# Mutating a nanobody against an Actinomycetes carrier domain-containing protein

Target sequence: MDNGFPGLLKPFLKYAGTQPINPEASLNDLGLDSMRAIELLFAIEDTYGVSMPDELLTDATFATAGSLWATIEALRGPR

Starting nanobody, numbered sequentially along the chain: QVQLQESGGGLVQPGGSLRLSCAASGYTSNPHTMNWVRQAPGEGREWVSGIDVDTGDLYYADSVKGRFTIARDNVKNTLYLLMDSLKSDDTAVYYCARFEPLGGIYSMRRYWGQGTQVTVSS

Modelled complex:
């Protein structure tokens, strides 16, 4: 998981507080609602230069920081 | 089939104002949000503002809070973006978008208009 990714996530997580984000913790339990997820999606696309197709906009993709990062990494391909 | 058509873009001086419109047709009755998303040349898309058409809740990106106002006319089925205090950084193509939930919390289908150009000359 990229070093900057937790910092990108925190503004969109209502309940994250100041602690490190556990890659396996539920983003929904950390307070990511549907509208904040829309904002987060565009922040991800701008920051990492990816375009997330509608087929990847799923509850599985946004389940955890880890699952979301795995999707981002797959879209970027090998660096 | 949902169709979205933006209008009202143009050239404006810094500090000026514009009103964008998005005419919508071909609706389903599904719950959704209506959104403005912009893209400057050579940059990624930036979400600007949204309205939840079911709750009436309004949302703004921090970069436009206090300067832009989103509104919707239910009778005309038209979305507006009132832009005040425009800056050169606001130069972009502005897209109207409808985001429909597909079940679950985060699943959605997106419908996009063709865009309208806003240019703020320095």

All structures and outcomes here come from computed predictions, not from measurements of affinity.

## Trial 1: Y59W

Q: The binder's Tyr59, in CDR2, rests against target Met35. What does tryptophan do here?

A: Predicted binding is about the same, and the starting design remains the current lead. Trp59 also meets target Met35, and binder Trp47 gains contact with target Ile38, but the larger ring seems to add little.

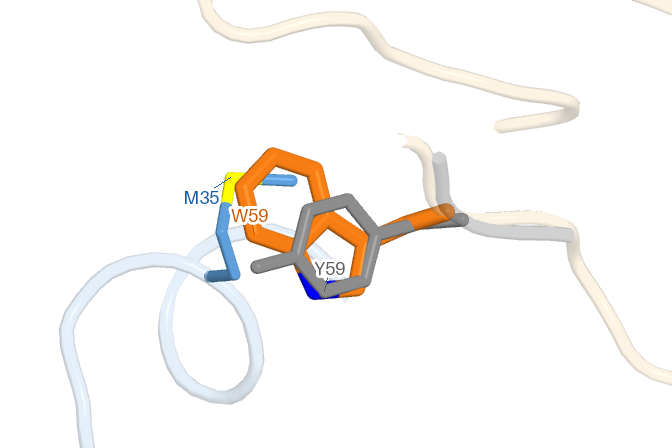
Y59W beside target Met35, with the old side chain gray, the new one orange and the target blue. Dashes in these pictures mark polar contacts in a single prediction; only those that persist from model to model count as bonds in the text.

## Trial 2: Y106W

Q: In CDR3, binder Tyr106 lies against target Leu32, Ala37, Asp59 and Phe62. It hydrogen-bonds to the target's Asn28 and Leu32 backbone, and through its own backbone to Asp59. How does tryptophan compare?

A: It is computed to be strongly unfavorable. No reliable pose emerges, so any reason is an inference: the bulkier ring may fit poorly, and it lacks tyrosine's hydroxyl.

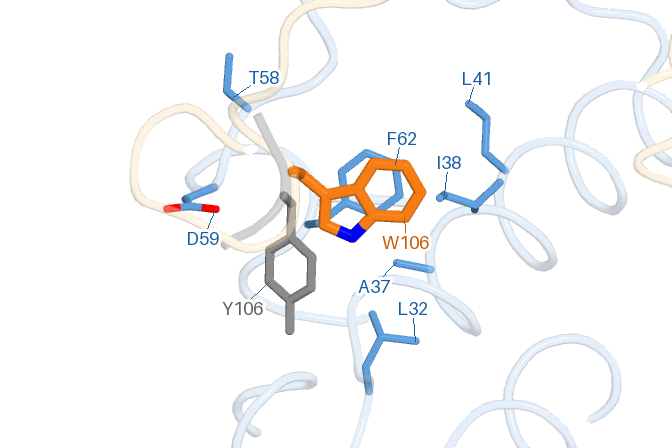
Y106W among target Leu32, Ala37, Ile38, Asp59 and Phe62.

## Trial 3: Y106N

Q: Asparagine can also form hydrogen bonds. What happens when it replaces binder Tyr106, the partner of target Asn28 and Leu32?

A: The variant is predicted to bind far more weakly, and its placement is uncertain. A short amide probably cannot span the distance the ring covers.

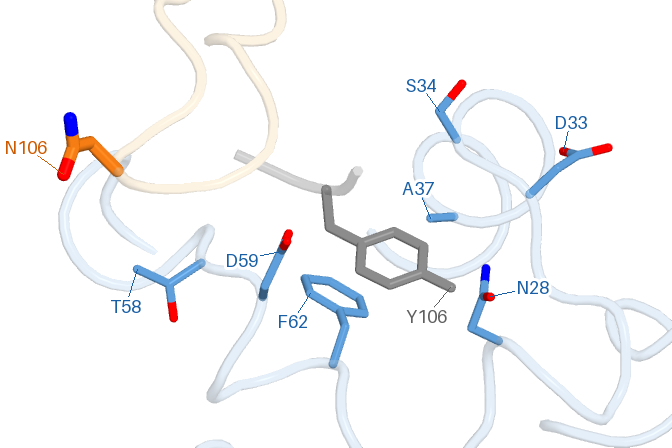
Y106N laid onto the earlier design's pose, near target Asn28, Ala37, Asp59 and Phe62.

## Trial 4: Y106F+R109S

Q: Binder Tyr106 loses the hydroxyl available to target Asn28 and Leu32, while CDR3's Arg109, which only grazes target Asp54, becomes serine. How does the pair fare?

A: It is inferior by the score, with no dependable binding geometry. Lost hydrogen bonds are a plausible cause, but the two mutations cannot be separated.

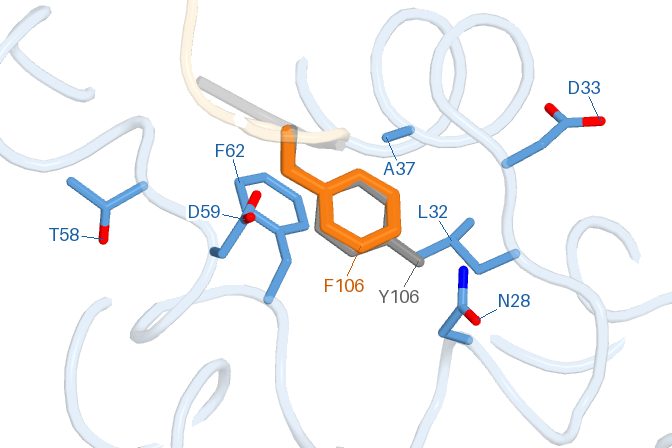
Y106F with target Asn28, Leu32, Ala37, Asp59 and Phe62.

## Trial 5: Y106S

Q: Serine keeps a hydroxyl but removes the binder's ring from beside target Ala37 and Phe62. What follows?

A: The mutation is predicted to impair binding severely. The pose is unresolved, though a hydroxyl so near the backbone presumably falls short of tyrosine's partners.

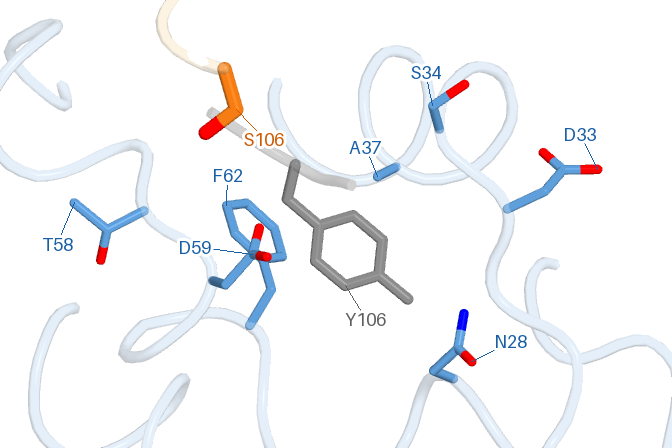
Y106S laid onto the earlier design's pose, near target Asn28, Ala37, Asp59 and Phe62.

## Trial 6: S107Y

Q: Binder Ser107, in CDR3, lightly brushes target Leu57, Thr58 and Asp59. What comes of putting tyrosine there?

A: The change is computed to be unfavorable. Tyr107 only skims target Leu57, binder Tyr106 loses its hydrogen bond to target Asn28, and binder Met108 leaves target Ile38. The ring may unsettle its neighbors in the loop.

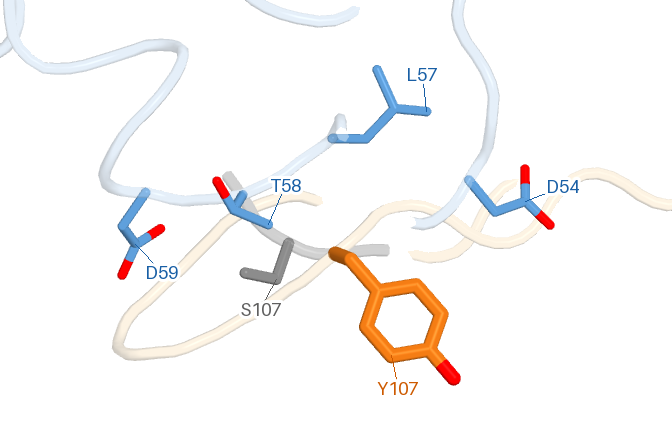
S107Y beside target Asp54, Leu57, Thr58 and Asp59.

## Trial 7: Y106G

Q: What if glycine replaces binder Tyr106, leaving no side chain against target Leu32, Ala37 and Phe62?

A: Weaker binding is predicted, and the starting design is still the current lead. Lost packing is the likely cause. Without a trustworthy pose, it is unclear why glycine costs less than serine or asparagine.

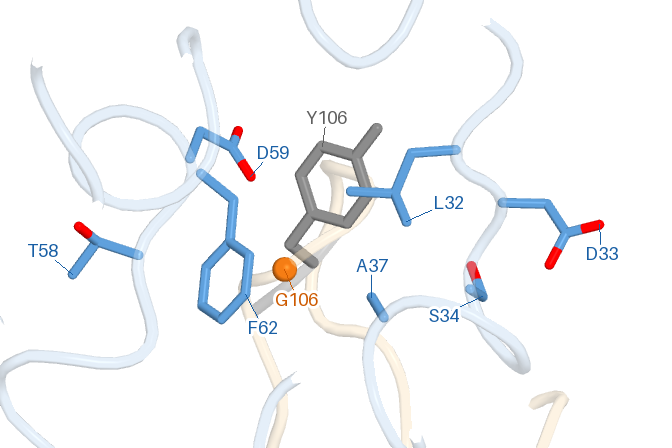
Y106G with target Leu32, Ala37, Asp59 and Phe62.

## Trial 8: P31I+S107N

Q: Binder Pro31, in CDR1, has no steady target contact, and Ser107 sits loosely by target Leu57, Thr58 and Asp59. What do isoleucine and asparagine, respectively, bring?

A: Together they are predicted to improve binding, and both enter the current lead. Ile31 still makes no steady contact, while Asn107 packs against target Thr58 and Asp59 and hydrogen-bonds with the latter. Binder Phe99 reaches target Leu41, and binder Arg110 forms a salt bridge with target Glu45. The binder's Arg45 and Met108 lose packing against target Phe42 and Leu57, respectively. The compact amide looks well suited to its polar neighbors, but a contribution from Ile31 cannot be excluded.

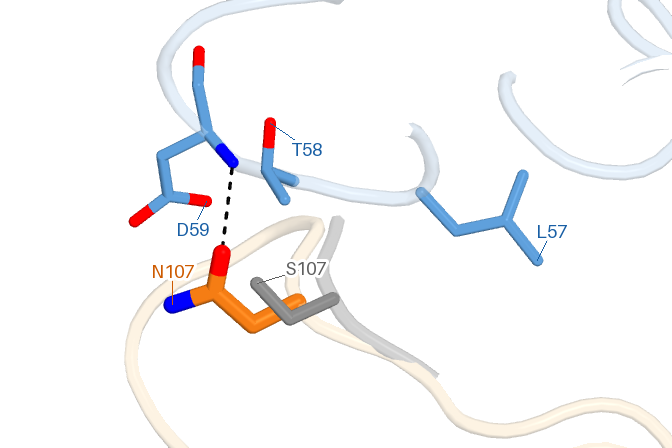
S107N beside target Leu57, Thr58 and Asp59.

## Trial 9: R110Y

Q: Binder Arg110, in CDR3, forms salt bridges with target Glu45 and Asp54, bonds to the target's Met52 backbone and touches its Leu57. How does tyrosine perform?

A: It is far inferior by the score. Tyr110 keeps the backbone bond and lies against target Asp54 and Leu57, but the salt bridges vanish, and binder Ile105 and Asn107 lose some packing. This acidic patch probably needs a positive charge.

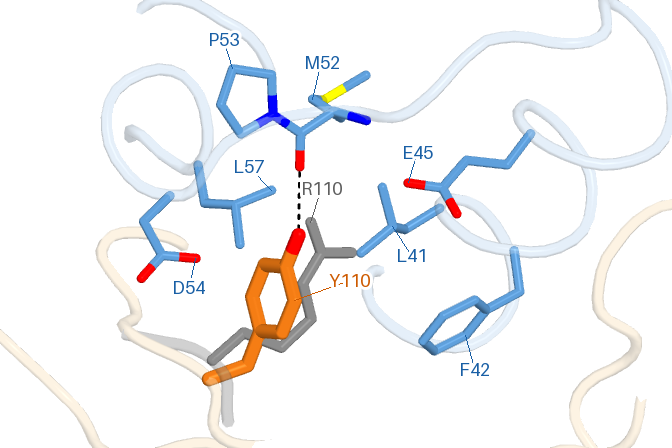
R110Y among target Glu45, Met52, Asp54 and Leu57.

## Trial 10: I105T

Q: Binder Ile105, in CDR3, touches target Asn28 and bonds through its backbone to target Asp59. What does threonine change?

A: Predicted binding hardly moves, so the current lead stays. Thr105 gives up the packing but keeps the backbone bond, suggesting that this side chain matters little.

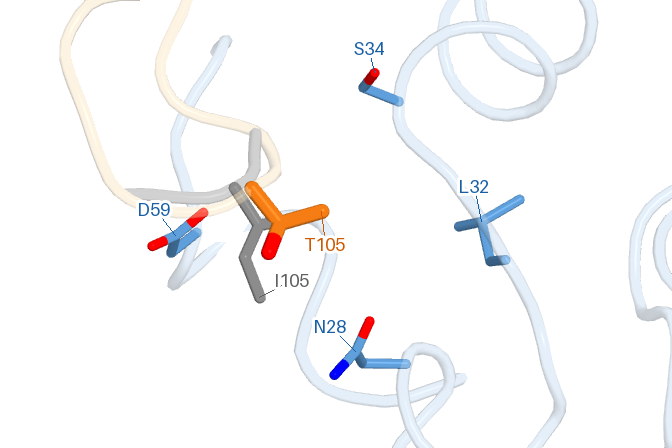
I105T near target Asn28, Leu32, Ser34 and Asp59.

## Trial 11: N107R

Q: Binder Asn107 contacts target Thr58 and hydrogen-bonds with target Asp59. What is the effect of arginine?

A: This variant is predicted to bind more weakly. Arg107 retains only the Thr58 contact. Elsewhere in the binder, Thr33 and Phe99 lose contacts while Met108 and Arg110 gain some. Despite its complementary charge, arginine may be too long to engage target Asp59.

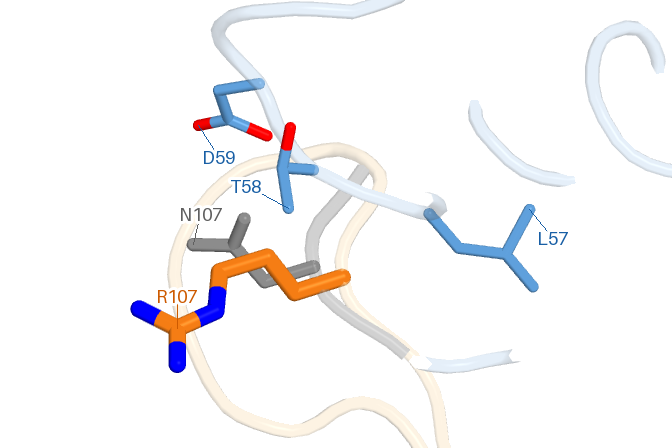
N107R beside target Leu57, Thr58 and Asp59.

## Trial 12: F99W

Q: Binder Phe99, in CDR3, sits against Ile38, Leu41 and Phe42 on a target helix. How does a larger aromatic fare?

A: Tryptophan is computed to be highly unfavorable. It loses target Leu41, and binder residues 105 to 107 shed packing, although Met108 and Arg110 add contacts. The extra bulk may shift CDR3 out of a close fit.

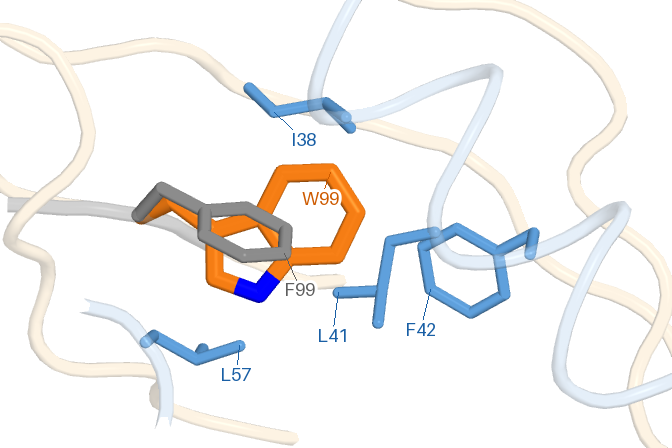
F99W against target Ile38, Leu41, Phe42 and Leu57.

## Trial 13: I105P

Q: What happens when proline replaces binder Ile105, which touches target Asn28 and bonds to target Asp59?

A: The two are about level by the score, and the current lead is kept. Proline, having no backbone NH, loses the bond, and binder Asn107 loses several contacts with target Thr58 and Asp59. The contacts do not explain why this costs so little.

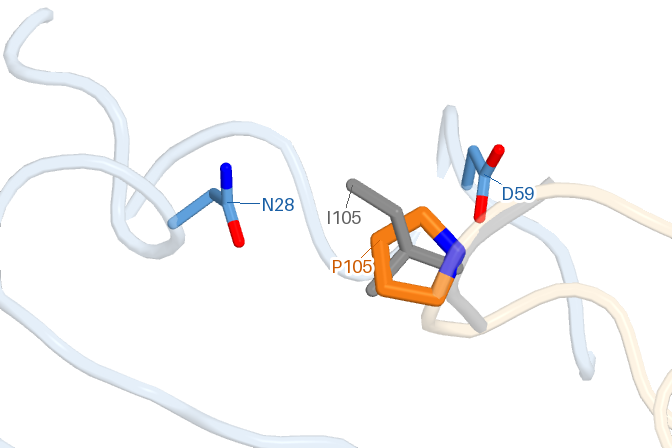
I105P near target Asn28 and Asp59.

## Trial 14: T33S

Q: Binder Thr33, in CDR1, touches target Met35 and Ile38. What does removing its methyl group do?

A: The variant is predicted to bind more tightly and becomes the current lead. Ser33 keeps only target Met35, which gains binder Asp52 as a neighbor and loses Trp47. Binder Arg110 trades its salt bridge with target Asp54 for a backbone hydrogen bond, and its packing moves from target Leu57 to Phe42. The smaller residue may let the interface settle differently.

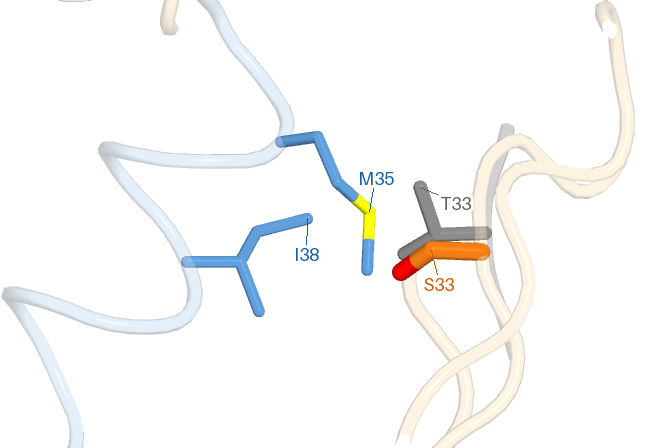
T33S beside target Met35 and Ile38.

## Trial 15: M108Y

Q: Binder Met108, in CDR3, touches target Ile38 and shares a backbone-to-backbone hydrogen bond with target Leu57. How does tyrosine compare?

A: It is predicted to impair binding. Only the backbone bond survives, and binder Ile105 and Tyr106 lose packing against target Asn28 and Ser34, respectively. Tyrosine's shape or polar tip may suit this largely nonpolar spot poorly.

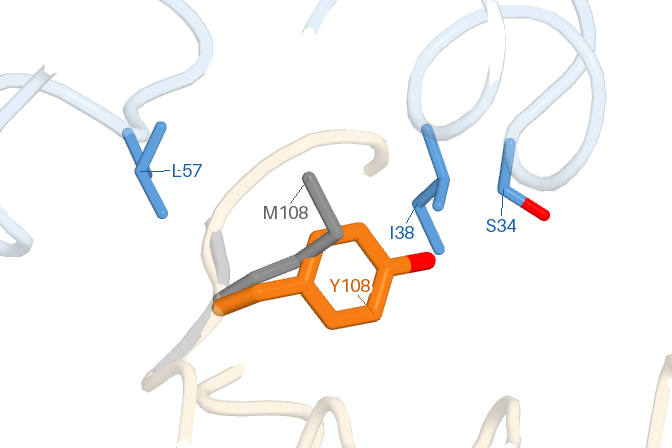
M108Y with target Ser34, Ile38 and Leu57.

## Trial 16: N35Q+M108W

Q: Binder Asn35, in CDR1, scarcely reaches target Met35 and Ile38, while binder Met108 meets target Ile38 and Leu57. What if they become glutamine and tryptophan?

A: The pair is computed to be neutral and is not carried forward. Gln35 contacts target Ile38 and Phe42. Trp108 hydrogen-bonds to target Ser34 and nestles among target Ala37, Ile38, Leu57 and Phe62, without the former backbone bond. Binder Ile105 and Tyr106 gain backbone bonds but, like His32, lose some packing. Gains and losses may cancel.

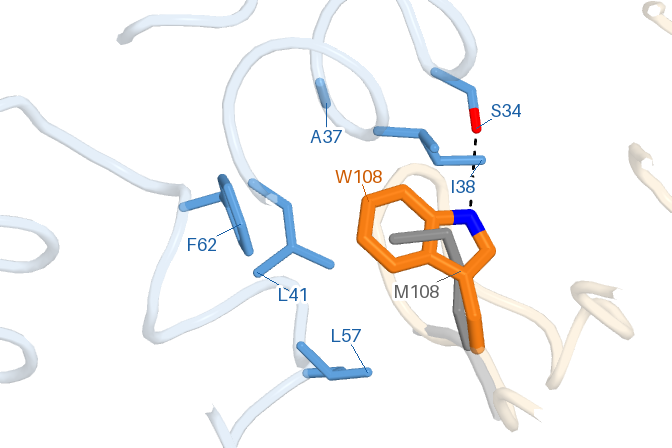
M108W among target Ser34, Ala37, Ile38, Leu57 and Phe62.

## Trial 17: Y106N

Q: In the current lead, binder Tyr106 keeps its original contacts and also packs against target Asn28 and Ser34. What does asparagine do in this setting?

A: Binding is predicted to be much weaker. Asn106 holds on to target Asp59 alone, supporting the idea that it is too short to reach tyrosine's other partners.

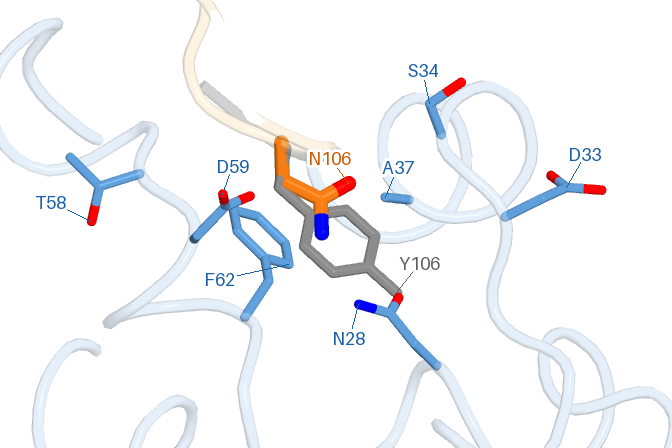
Y106N with target Asn28, Ser34, Ala37, Asp59 and Phe62.

## Trial 18: H32S+Y106M

Q: Binder His32, in CDR1, touches and hydrogen-bonds to target Ser34, while binder Tyr106 bonds to target Asn28, Leu32 and Asp59. How do serine and methionine serve in their places?

A: By the score, the result is greatly inferior. Met106 keeps much of the packing and the backbone bond, but loses the bonds to target Asn28 and Leu32. Ser32 merely grazes target Ile38, and binder Ser33 leaves target Met35. Missing hydrogen bonds at either mutated position could be responsible.

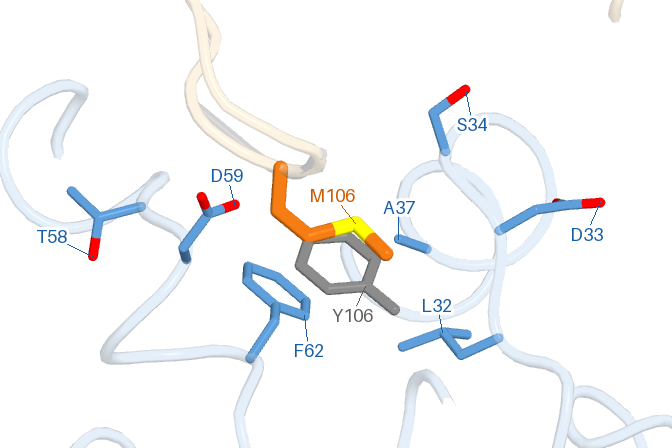
Y106M among target Leu32, Asp33, Ser34, Ala37, Asp59 and Phe62.

## Trial 19: D52L

Q: Binder Asp52, in CDR2, lies against target Met35. What is the effect of leucine?

A: The mutation is computed to be favorable and joins the current lead. Leu52 keeps the contact with target Met35, which binder His32 now touches instead of Ser33. Binder Tyr106 and Met108 lose packing against target Asn28 and Ile38, respectively. A nonpolar side chain probably suits methionine better than a carboxylate, which is costly to shield from water.

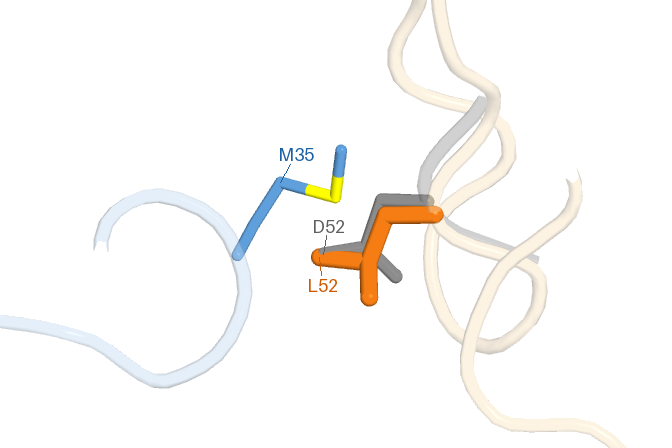
D52L beside target Met35.

## The design with P31I+T33S+D52L+S107N

The best design overall carries these four mutations. It is far superior to the start by the score, and its interface is predicted with confidence.

Final sequence: QVQLQESGGGLVQPGGSLRLSCAASGYTSNIHSMNWVRQAPGEGREWVSGILVDTGDLYYADSVKGRFTIARDNVKNTLYLLMDSLKSDDTAVYYCARFEPLGGIYNMRRYWGQGTQVTVSS

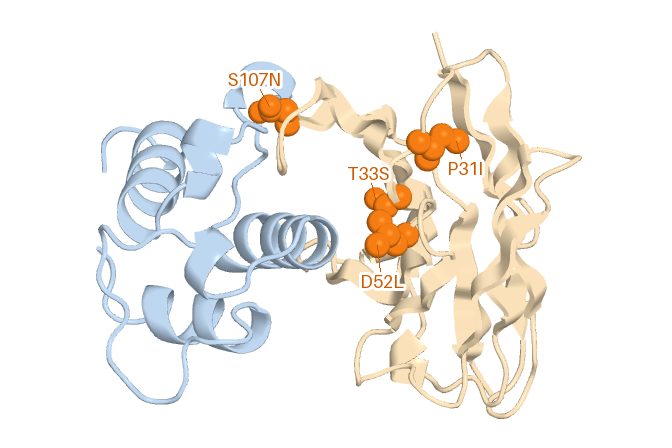
The whole final complex, with the target pale blue, the binder pale orange and the side chains that differ from the start as orange spheres.

## What this target wants from a binder

The predictions favor an interface carried by the binder's CDR3. Tyrosine at 106 outperforms every replacement tried, apparently by combining ring packing with hydrogen bonds to target Asn28 and Leu32. Phenylalanine at 99 suits the hydrophobic helix face at target Ile38, Leu41 and Phe42, and arginine at 110 suits the acidic patch around target Glu45. At 107, compact polar asparagine appears to fit target Thr58 and Asp59, though it is introduced only alongside P31I.

Around that core, the predictions prefer a small serine at binder position 33 and a nonpolar leucine at 52, near target Met35. The binder's framework residues Val37, Trp47 and Trp112 cover target Phe42 but are not varied. Binder positions 59 and 105 tolerate the replacements tried.

The computed results argue against replacing the binder's Tyr106, enlarging Phe99 to tryptophan, exchanging Arg110 for uncharged tyrosine, or placing tyrosine or arginine at 107. Tyrosine is also disfavored at 108, although tryptophan paired with N35Q is tolerated, so size alone is a poor guide there.